The target is an Fe2OG dioxygenase domain-containing protein from Aspergillus.

Target sequence: MRADLESARIKSLPNDGFYIADFISEDEEEFLLRKITTAPLPRWTHLAHRRLQSWPSALTKSNALISFPLPSWLVSPIITPRFDSLGLFADAPHRAPNHVLVNEYRPGQGIMPHEDGAAYYPLVATVSLGAPIVLDLYEKSEDGDGNGHGRRPVYRILQERRSLLVTTKSIYTDFLHGIAETSRDEGLGAESICNWDLLREPERYECGCLERETRISLTYRDVLKVASLGNTMRFLGSR

Starting minibinder sequence: SKFKEELIEMMNIYIRPIEFGIIEGELTLEELRKMLKLVKELKKGVEKDPDFAPVVKKLEKVIEKLKKAIKEKEQ

In silico complex, binder last:
């Protein structure tokens, strides 16, 4: 645990979750949004409920990342020096994230409760751009409640624009997370939002609601399996 | 075989950015040259095996795109 990260701990969560408001500047946010929104069409993958970009590429069907550098605009300053100075991935197998998933959520769009699974080191660092959004955490069910279907969340985290959210360890393994398919987040307040005391601008949400706008997230992970095409080619000759 | 299928998948993922013309502004000249060297080696390694014929055609196109991108950055 990094000492400078402890002041960012979300105390009302039972385990390791951290929130840093204004992790990036307004100018940095604007630059990132420009890079993302002007990306060529083939960089986008359109899903039924949103669109995304995988950097440097999609994983293989066996959950391997083909060895390839991230572009500099996703590395500096977010990974180097900022993630490094926080020690976020210091214990990860590759000592840094090697993959970034860019998600775009327009009003009404979301993602069903899920877990990220075994492809990744169990630490997720998410930078939010453009607009705030509420992330919902759900308990995993052992009885016929389904995979969080029809449930209400047990914890809610408000992700302001330009913020960093870190979820690791038991938060990564023991909960499902999702984003409600709504145009408006309601029931906001100190009693319902886990990171209320860490927000940059809590007064903006004192009415108890936020109207959704287009929100983009940068989700940094360390993919455990990394493959080299050069090494794979040498192995082909032996089979 | 399963090994050949995995290698073909890896090749397709690796070359996709160049195939769709989305790489030139993201890579340095040195990175482009390294990529060209690898793609040429991939082609040589599999070009005589008919199971790889479709991806070999893609590798050929990607080689030409990489050469063009390198030439433009050298100016």
């Amino acid at each position: 645990m990094r000492a400078d990260l402890e002041s960012a701990r979300i105390k009302s969560l039972p385990n390791d979750g951290f929130y840093i408001a204004d992790f990036i500047s307004e100018d940095e946010e604007e630059f990132l949004l420009r890079k993302i929104t002007t990306a060529p069409l083939p960089r986008w993958t359109h899903l039924a409920h949103r669109r995304l970009q995988s950097w440097p590429s999609a994983l293989t069907k066996s959950n391997a990342l083909i060895s390839f550098p991230l572009p500099s605009w996703l590395v500096s300053p977010i990974i180097t020096p900022r993630f490094d100075s926080l020690g976020l991935f210091a214990d990860a197998p590759h000592r840094a994230p090697n993959h970034v998933l860019v998600n775009e959520y327009r009003p009404g769009q979301g993602i069903m409760p899920h877990e990220d699974g075994a492809a990744y080191y169990p630490l997720v660092a998410t930078v939010s751009l453009g607009a705030p959004i509420v992330l919902d955490l759900y308990e995993k069910s052992e009885d016929g409640d389904g995979n969080g279907h029809g449930r209400r969340p047990v914890y809610r985290i408000l992700q302001e624009r330009r913020s960093l959210l870190v979820t690791t360890k038991s938060i990564y393994t023991d909960f499902l997370h999702g984003i409600a398919e709504t145009s408006r987040d309601e029931g906001l307040g100190a009693e319902s939002i886990c990171n209320w005391d860490l927000l940059r601008e809590p007064e903006r949400y004192e009415c108890g609601c936020l109207e959704r706008e287009t929100r983009i997230s940068l989700t940094y992970r360390d993919v455990l399996k990394v493959a080299s095409l050069g090494n794979t080619m040498r192995f082909l000759g032996s089979r | 075989s399963k090994f050949k299928e995995e290698l073909i998948e890896m090749m397709n993922i690796y070359i996709r950015p160049i195939e769709f013309g989305i790489i030139e502004g993201e890579l340095t000249l040195e990175e482009l040259r390294k990529m060209l060297k690898l793609v040429k080696e991939l082609k040589k390694g599999v070009e005589k095996d008919p199971d790889f014929a479709p991806v070999v055609k893609k590798l050929e196109k990607v080689i030409e795109k990489l050469k063009k991108a390198i030439k433009e950055k050298e100016q």

All structures and effects on binding below are computed, not measured, and reflect how a prediction model judges each interface.

## Design 1: positions 17, 20 and 31

What do p.Pro17Glu, p.Phe20Gly and p.Glu31Met do to the starting binder?

Prediction: The design ranks worse. Glu17 gains packing against target Pro56, Ser57 and Phe68, while position 31 still only grazes the target. Glycine removes the ring that rested on target Pro42, and binder Ile22 loses that contact too, which may outweigh the gain. The starting binder remains the parent sequence.

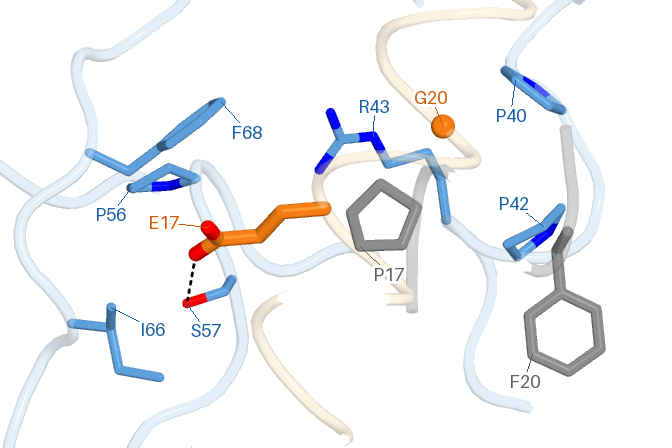
p.Pro17Glu and p.Phe20Gly near target Pro42 and Phe68, with old side chains gray, new ones orange and target residues blue. Only one of the repeated predictions is pictured each time, with dashes for its possible hydrogen bonds; a bond that most other predictions lack is treated as absent in the text.

## Design 2: positions 9 and 14

How does the first helix take p.Glu9Tyr with p.Tyr14Leu?

Prediction: It comes out far behind, with no reliable placement on the target. In the parent, Glu9 hydrogen-bonds to the backbone of target Lys61, and Tyr14 lies against target Ile66, Phe68 and Leu229. Losing either the carboxylate or the broad aromatic ring could be responsible.

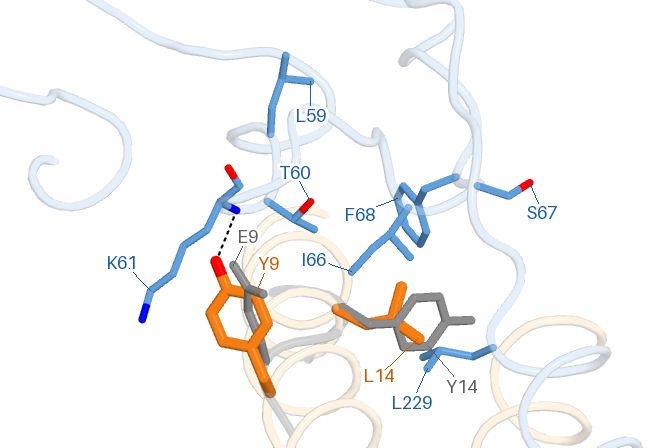
p.Glu9Tyr and p.Tyr14Leu with target Thr60, Lys61, Ile66, Phe68 and Leu229.

## Design 3: positions 16 and 41

What follows from p.Arg16Gln and p.Glu41Gln?

Prediction: Predicted affinity decreases. Arg16 donates a hydrogen bond to the backbone of target Pro42, whereas the shorter glutamine holds no lasting contact. Position 41 only brushes target Met233 either way, so the lost bond is the likelier cause.

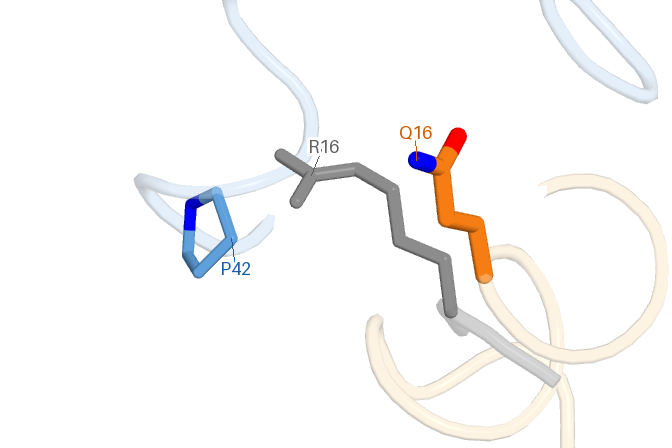
p.Arg16Gln beside target Pro42.

## Design 4: positions 10 and 23

What happens with two new rings, p.Met10Phe and p.Ile23Phe?

Prediction: The pair ranks far worse, and the model cannot dock it confidently. The parent's flexible Met10 sits against target Ile66 and Leu229, and its Ile23 against target Phe68. A rigid ring may crowd either site, but there are no dependable new contacts to check.

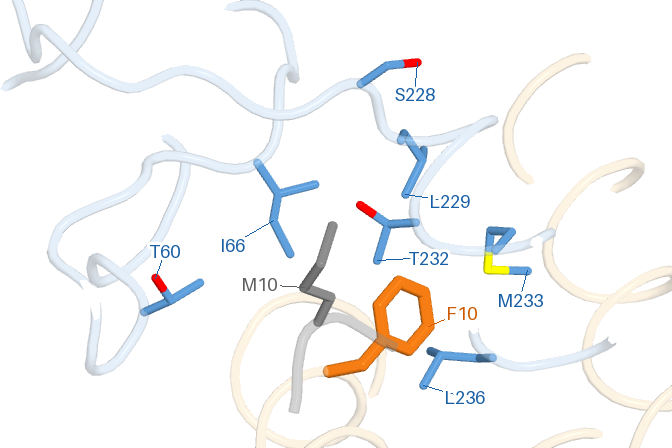
p.Met10Phe among target Ile66, Leu229, Thr232 and Met233.

## Design 5: positions 7 and 46

How does the binder respond to p.Leu7Gly and p.Val46Phe?

Prediction: Predicted affinity decreases sharply, and the binding position becomes uncertain. Leu7 packs against target Met233, which Val46 also skims. Glycine removes that packing and tends to loosen helices, while phenylalanine adds bulk nearby. Either could disrupt the fit.

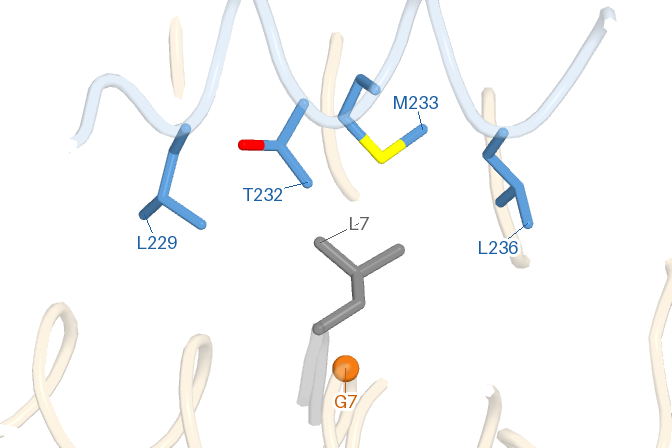
p.Leu7Gly, laid onto the parent's pose, near target Leu229, Thr232, Met233 and Leu236.

## Design 6: positions 9 and 42

What is the effect of p.Glu9Asp and p.Leu42Met?

Prediction: The ranking is essentially unchanged. Asp9 keeps the hydrogen bond to the backbone of target Lys61, and Met42 covers target Leu229 and Met233 as leucine does. Both preserve the original chemistry, which probably explains the tie. The parent sequence stays.

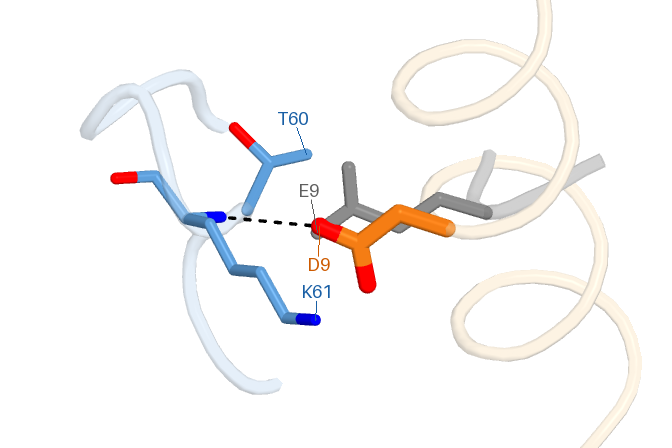
p.Glu9Asp beside target Thr60 and Lys61.

## Design 7: positions 25, 42 and 71

Where do p.Gly25Asn, p.Leu42Ile and p.Lys71Glu leave the binder?

Prediction: They come out ahead, and this design becomes the parent sequence. Binder positions 25 and 71 have no stable target contact before or after, and Ile42 meets the same target Leu229 and Met233. Elsewhere, binder Pro17 and Ile18 settle against target Phe68, while Phe3 and Ile22 lose contacts. A subtle repositioning may be helping, but no single substitution can be credited.

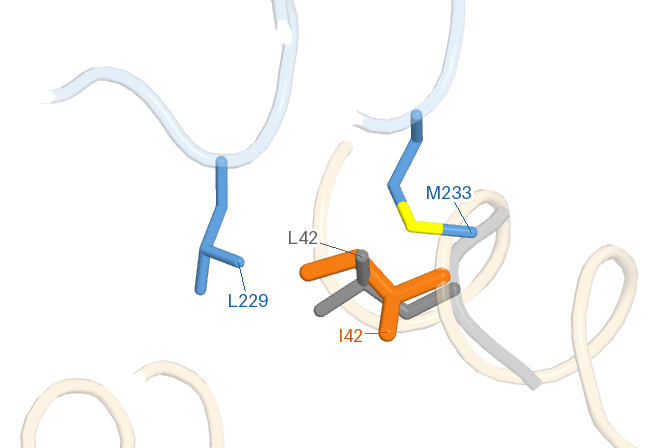
p.Leu42Ile against target Leu229 and Met233.

## Design 8: positions 7 and 26

What do p.Leu7Ile and p.Glu26Arg bring to the new parent?

Prediction: They are expected to reduce affinity greatly. In this parent, loop residue Glu26 forms a salt bridge with target Lys35 and lies against target Trp73. Arginine loses both and rests on target Pro71 instead. Ile7 also shifts from target Met233 to Thr232 and Leu236. Placing a positive charge near a lysine is a plausible culprit, though the helix change may contribute.

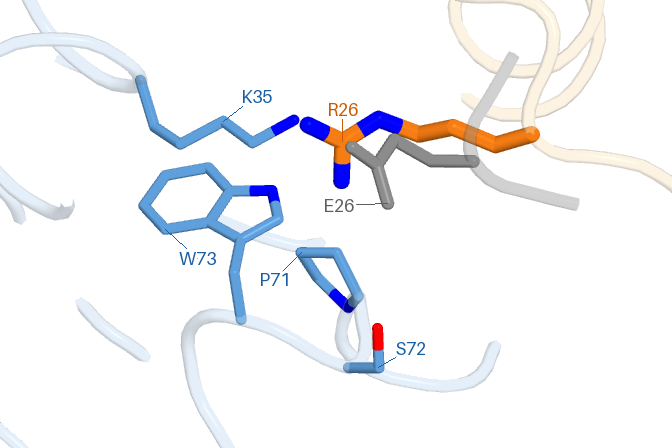
p.Glu26Arg near target Lys35, Pro71 and Trp73.

## Design 9: positions 31 and 41

How do p.Glu31Asp and p.Glu41Arg fare in the second helix?

Prediction: This design falls behind the parent. Position 31 grazes target Pro69 with either acid. Glu41 lightly touches target Arg234, but Arg41 makes no lasting contact, perhaps because like charges repel. Binder Phe20 and Glu24 also lose packing. Such faint contacts at the substituted sites leave the cause unclear.

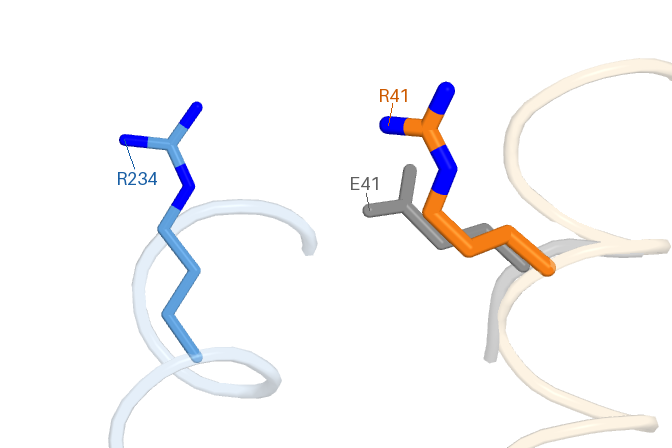
p.Glu41Arg near target Arg234.

## Design 10: positions 17 and 20

What comes of pairing p.Pro17Asn with p.Phe20Leu?

Prediction: Predicted affinity increases, and both substitutions join the parent sequence. Asn17 keeps target Phe68 but releases Ser57, and Leu20 keeps target Pro42 and Arg43 but releases Pro40. Meanwhile, binder Glu26 gains a hydrogen bond to target Trp73, and binder Leu38 reaches target Gly230. Replacing proline restores a backbone NH that may relax the helix, and leucine may fit more neatly than a ring. Their separate contributions are unknown.

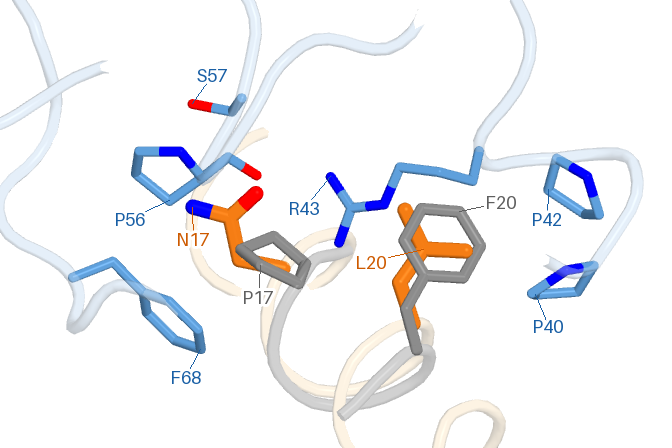
p.Pro17Asn and p.Phe20Leu near target Pro42, Arg43 and Phe68.

## Design 11: positions 10, 61 and 71

What do p.Met10Glu, p.Lys61Glu and p.Glu71Lys change?

Prediction: The design ranks about level with the parent, which is kept. Glu10 retains methionine's contact with target Ile66 but loses Leu229. Binder positions 61 and 71, in the third helix, make no persistent target contact. Position 10 thus seems not to require a hydrophobic residue, and the earlier gain probably owed little to Glu71.

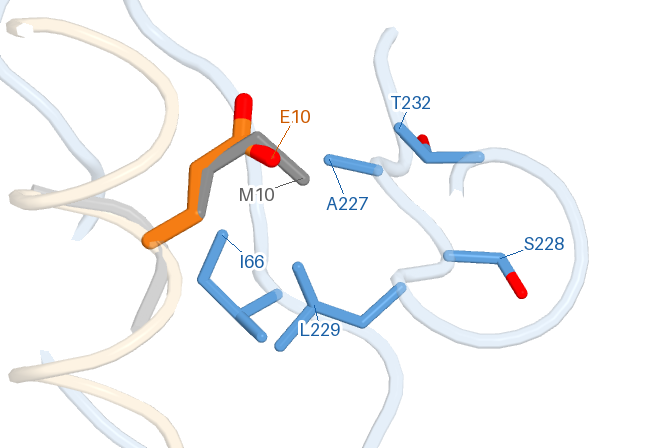
p.Met10Glu near target Ile66 and Leu229.

## Design 12: positions 7, 13 and 18

How does the interface receive p.Leu7Phe, p.Ile13Phe and p.Ile18Val?

Prediction: Predicted affinity holds roughly steady. Leu7 only skims the target in this parent, whereas Phe7 packs against target Leu229, Thr232, Met233 and Leu236. Phe13 adds target Leu59 to Thr60 and Ile66, and Val18 stays on target Phe68. However, binder Glu9 loses its hydrogen bond, possibly offsetting the extra packing. None is carried forward.

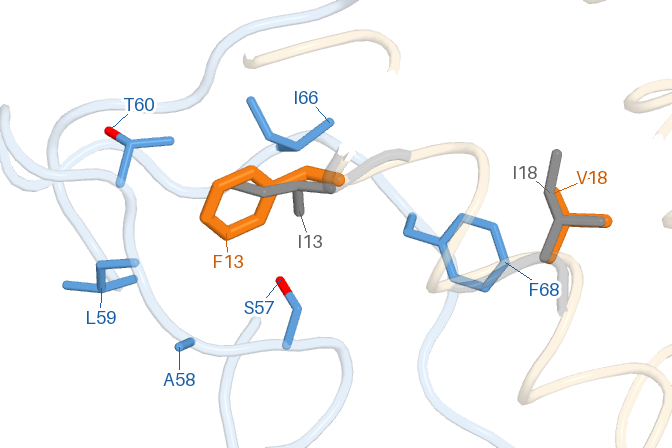
p.Ile13Phe and p.Ile18Val near target Leu59, Thr60, Ile66 and Phe68.

## Design 13: positions 10, 17 and 20

What results from combining p.Met10Glu, p.Asn17Leu and p.Leu20Phe?

Prediction: The combination ranks far worse. Glu10 again loses target Leu229, but it was tolerated in design 11, so suspicion falls on the other substitutions. Leu17 spreads onto target Pro56 and Ser57, Phe20 loses target Arg43, and the hydrogen bond from binder Arg16 disappears. Larger side chains here may push the helix out of position.

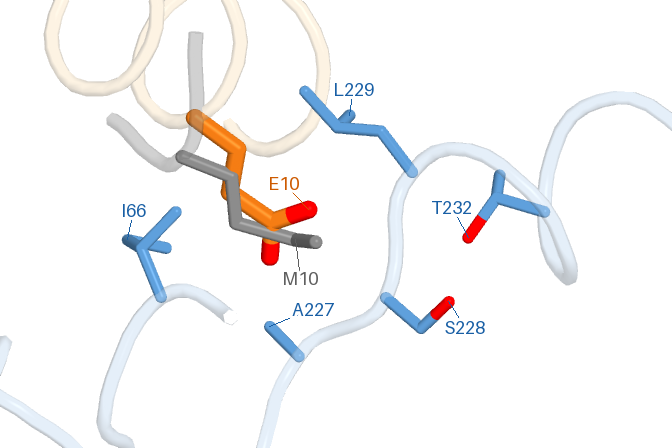
p.Met10Glu with target Ile66, Ala227, Leu229 and Thr232.

## Design 14: positions 17, 20 and 42

What about p.Asn17Glu, p.Leu20Phe and p.Ile42Phe?

Prediction: These are expected to reduce affinity substantially. Glu17 gains a salt bridge to target Arg43, and both phenylalanines keep their predecessors' partners. Yet binder Ile13, Ile23 and Leu38 lose packing against target Thr60, Pro40 and Gly230, respectively. Added bulk may be disturbing the wider fit, with Phe20 a suspect shared with design 13.

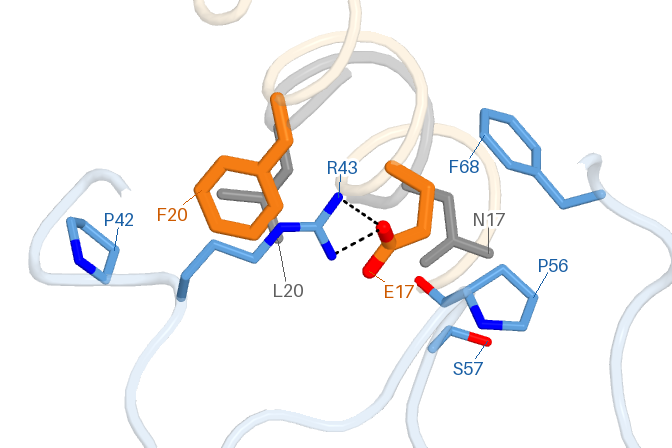
p.Asn17Glu and p.Leu20Phe near target Pro42, Arg43, Ser57 and Phe68.

## Design 15: positions 14, 23 and 26

How do p.Tyr14Trp, p.Ile23Phe and p.Glu26Asp compare with the parent?

Prediction: They come out behind. Trp14 keeps target Ile66, Phe68 and Leu229, and Phe23 stays on target Pro40. Asp26 preserves the salt bridge to target Lys35 but loses the hydrogen bond to Trp73, perhaps for lack of reach. Binder Leu20 also slips off target Pro42, so the larger rings may share the blame.

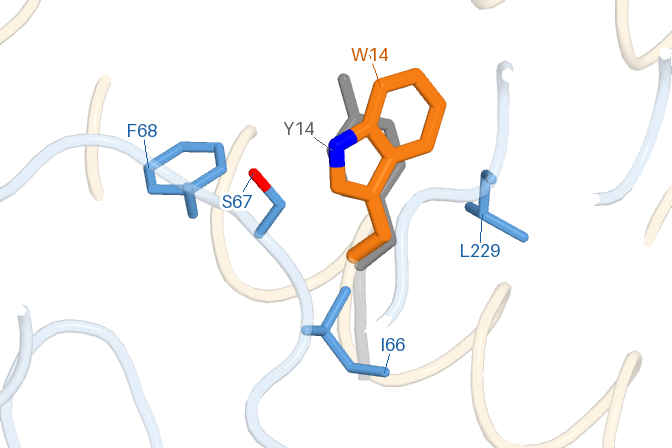
p.Tyr14Trp against target Ile66, Phe68 and Leu229.

## What this target wants

Design 10 is the best overall. It carries p.Pro17Asn, p.Phe20Leu, p.Gly25Asn, p.Leu42Ile and p.Lys71Glu, ranks far better than the start and has a confidently predicted interface.

Its sequence: SKFKEELIEMMNIYIRNIELGIIENELTLEELRKMLKLVKEIKKGVEKDPDFAPVVKKLEKVIEKLKKAIEEKEQ

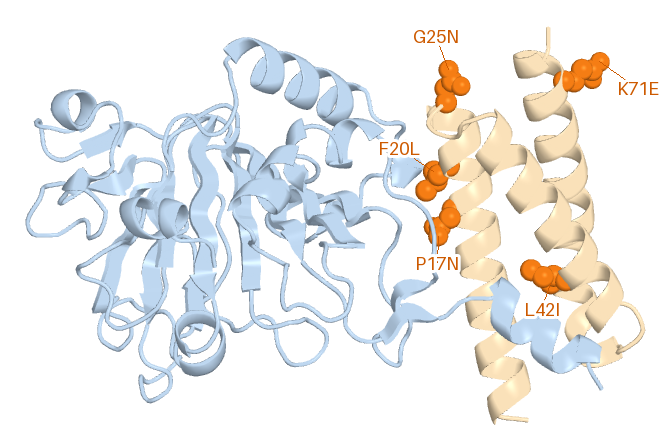
The final complex, with the target pale blue, the binder pale orange and side chains that differ from the start as orange spheres.

The predictions favor hydrophobic coverage of target Ile66, Phe68, Leu229 and Met233. Binder Tyr14 spans the first three, supported by Met10, Ile13, Ile18, Leu27 and Met35, while Leu38 and Ile42 meet the target helix bearing Leu229. Moderate size is favored at binder positions 17 and 20, with asparagine beside target Phe68 and leucine on target Pro42 and Arg43.

Polar contacts frame this packing. The favored binder has an acid at position 9 for the backbone of target Lys61, arginine at 16 for the backbone of target Pro42, and glutamate at 26 for target Lys35 and Trp73. Its Glu24 also pairs with target Arg43.

Since substitutions always came in groups, the cautions are inferences. The predictions lean against glycine at binder positions 7 and 20, a positive charge at 26, a shorter neutral residue at 16, and phenylalanine at 10, 20, 23, 42 or 46. Above all, they favor keeping the overall fit intact, because extra local packing or a new salt bridge can come with losses elsewhere.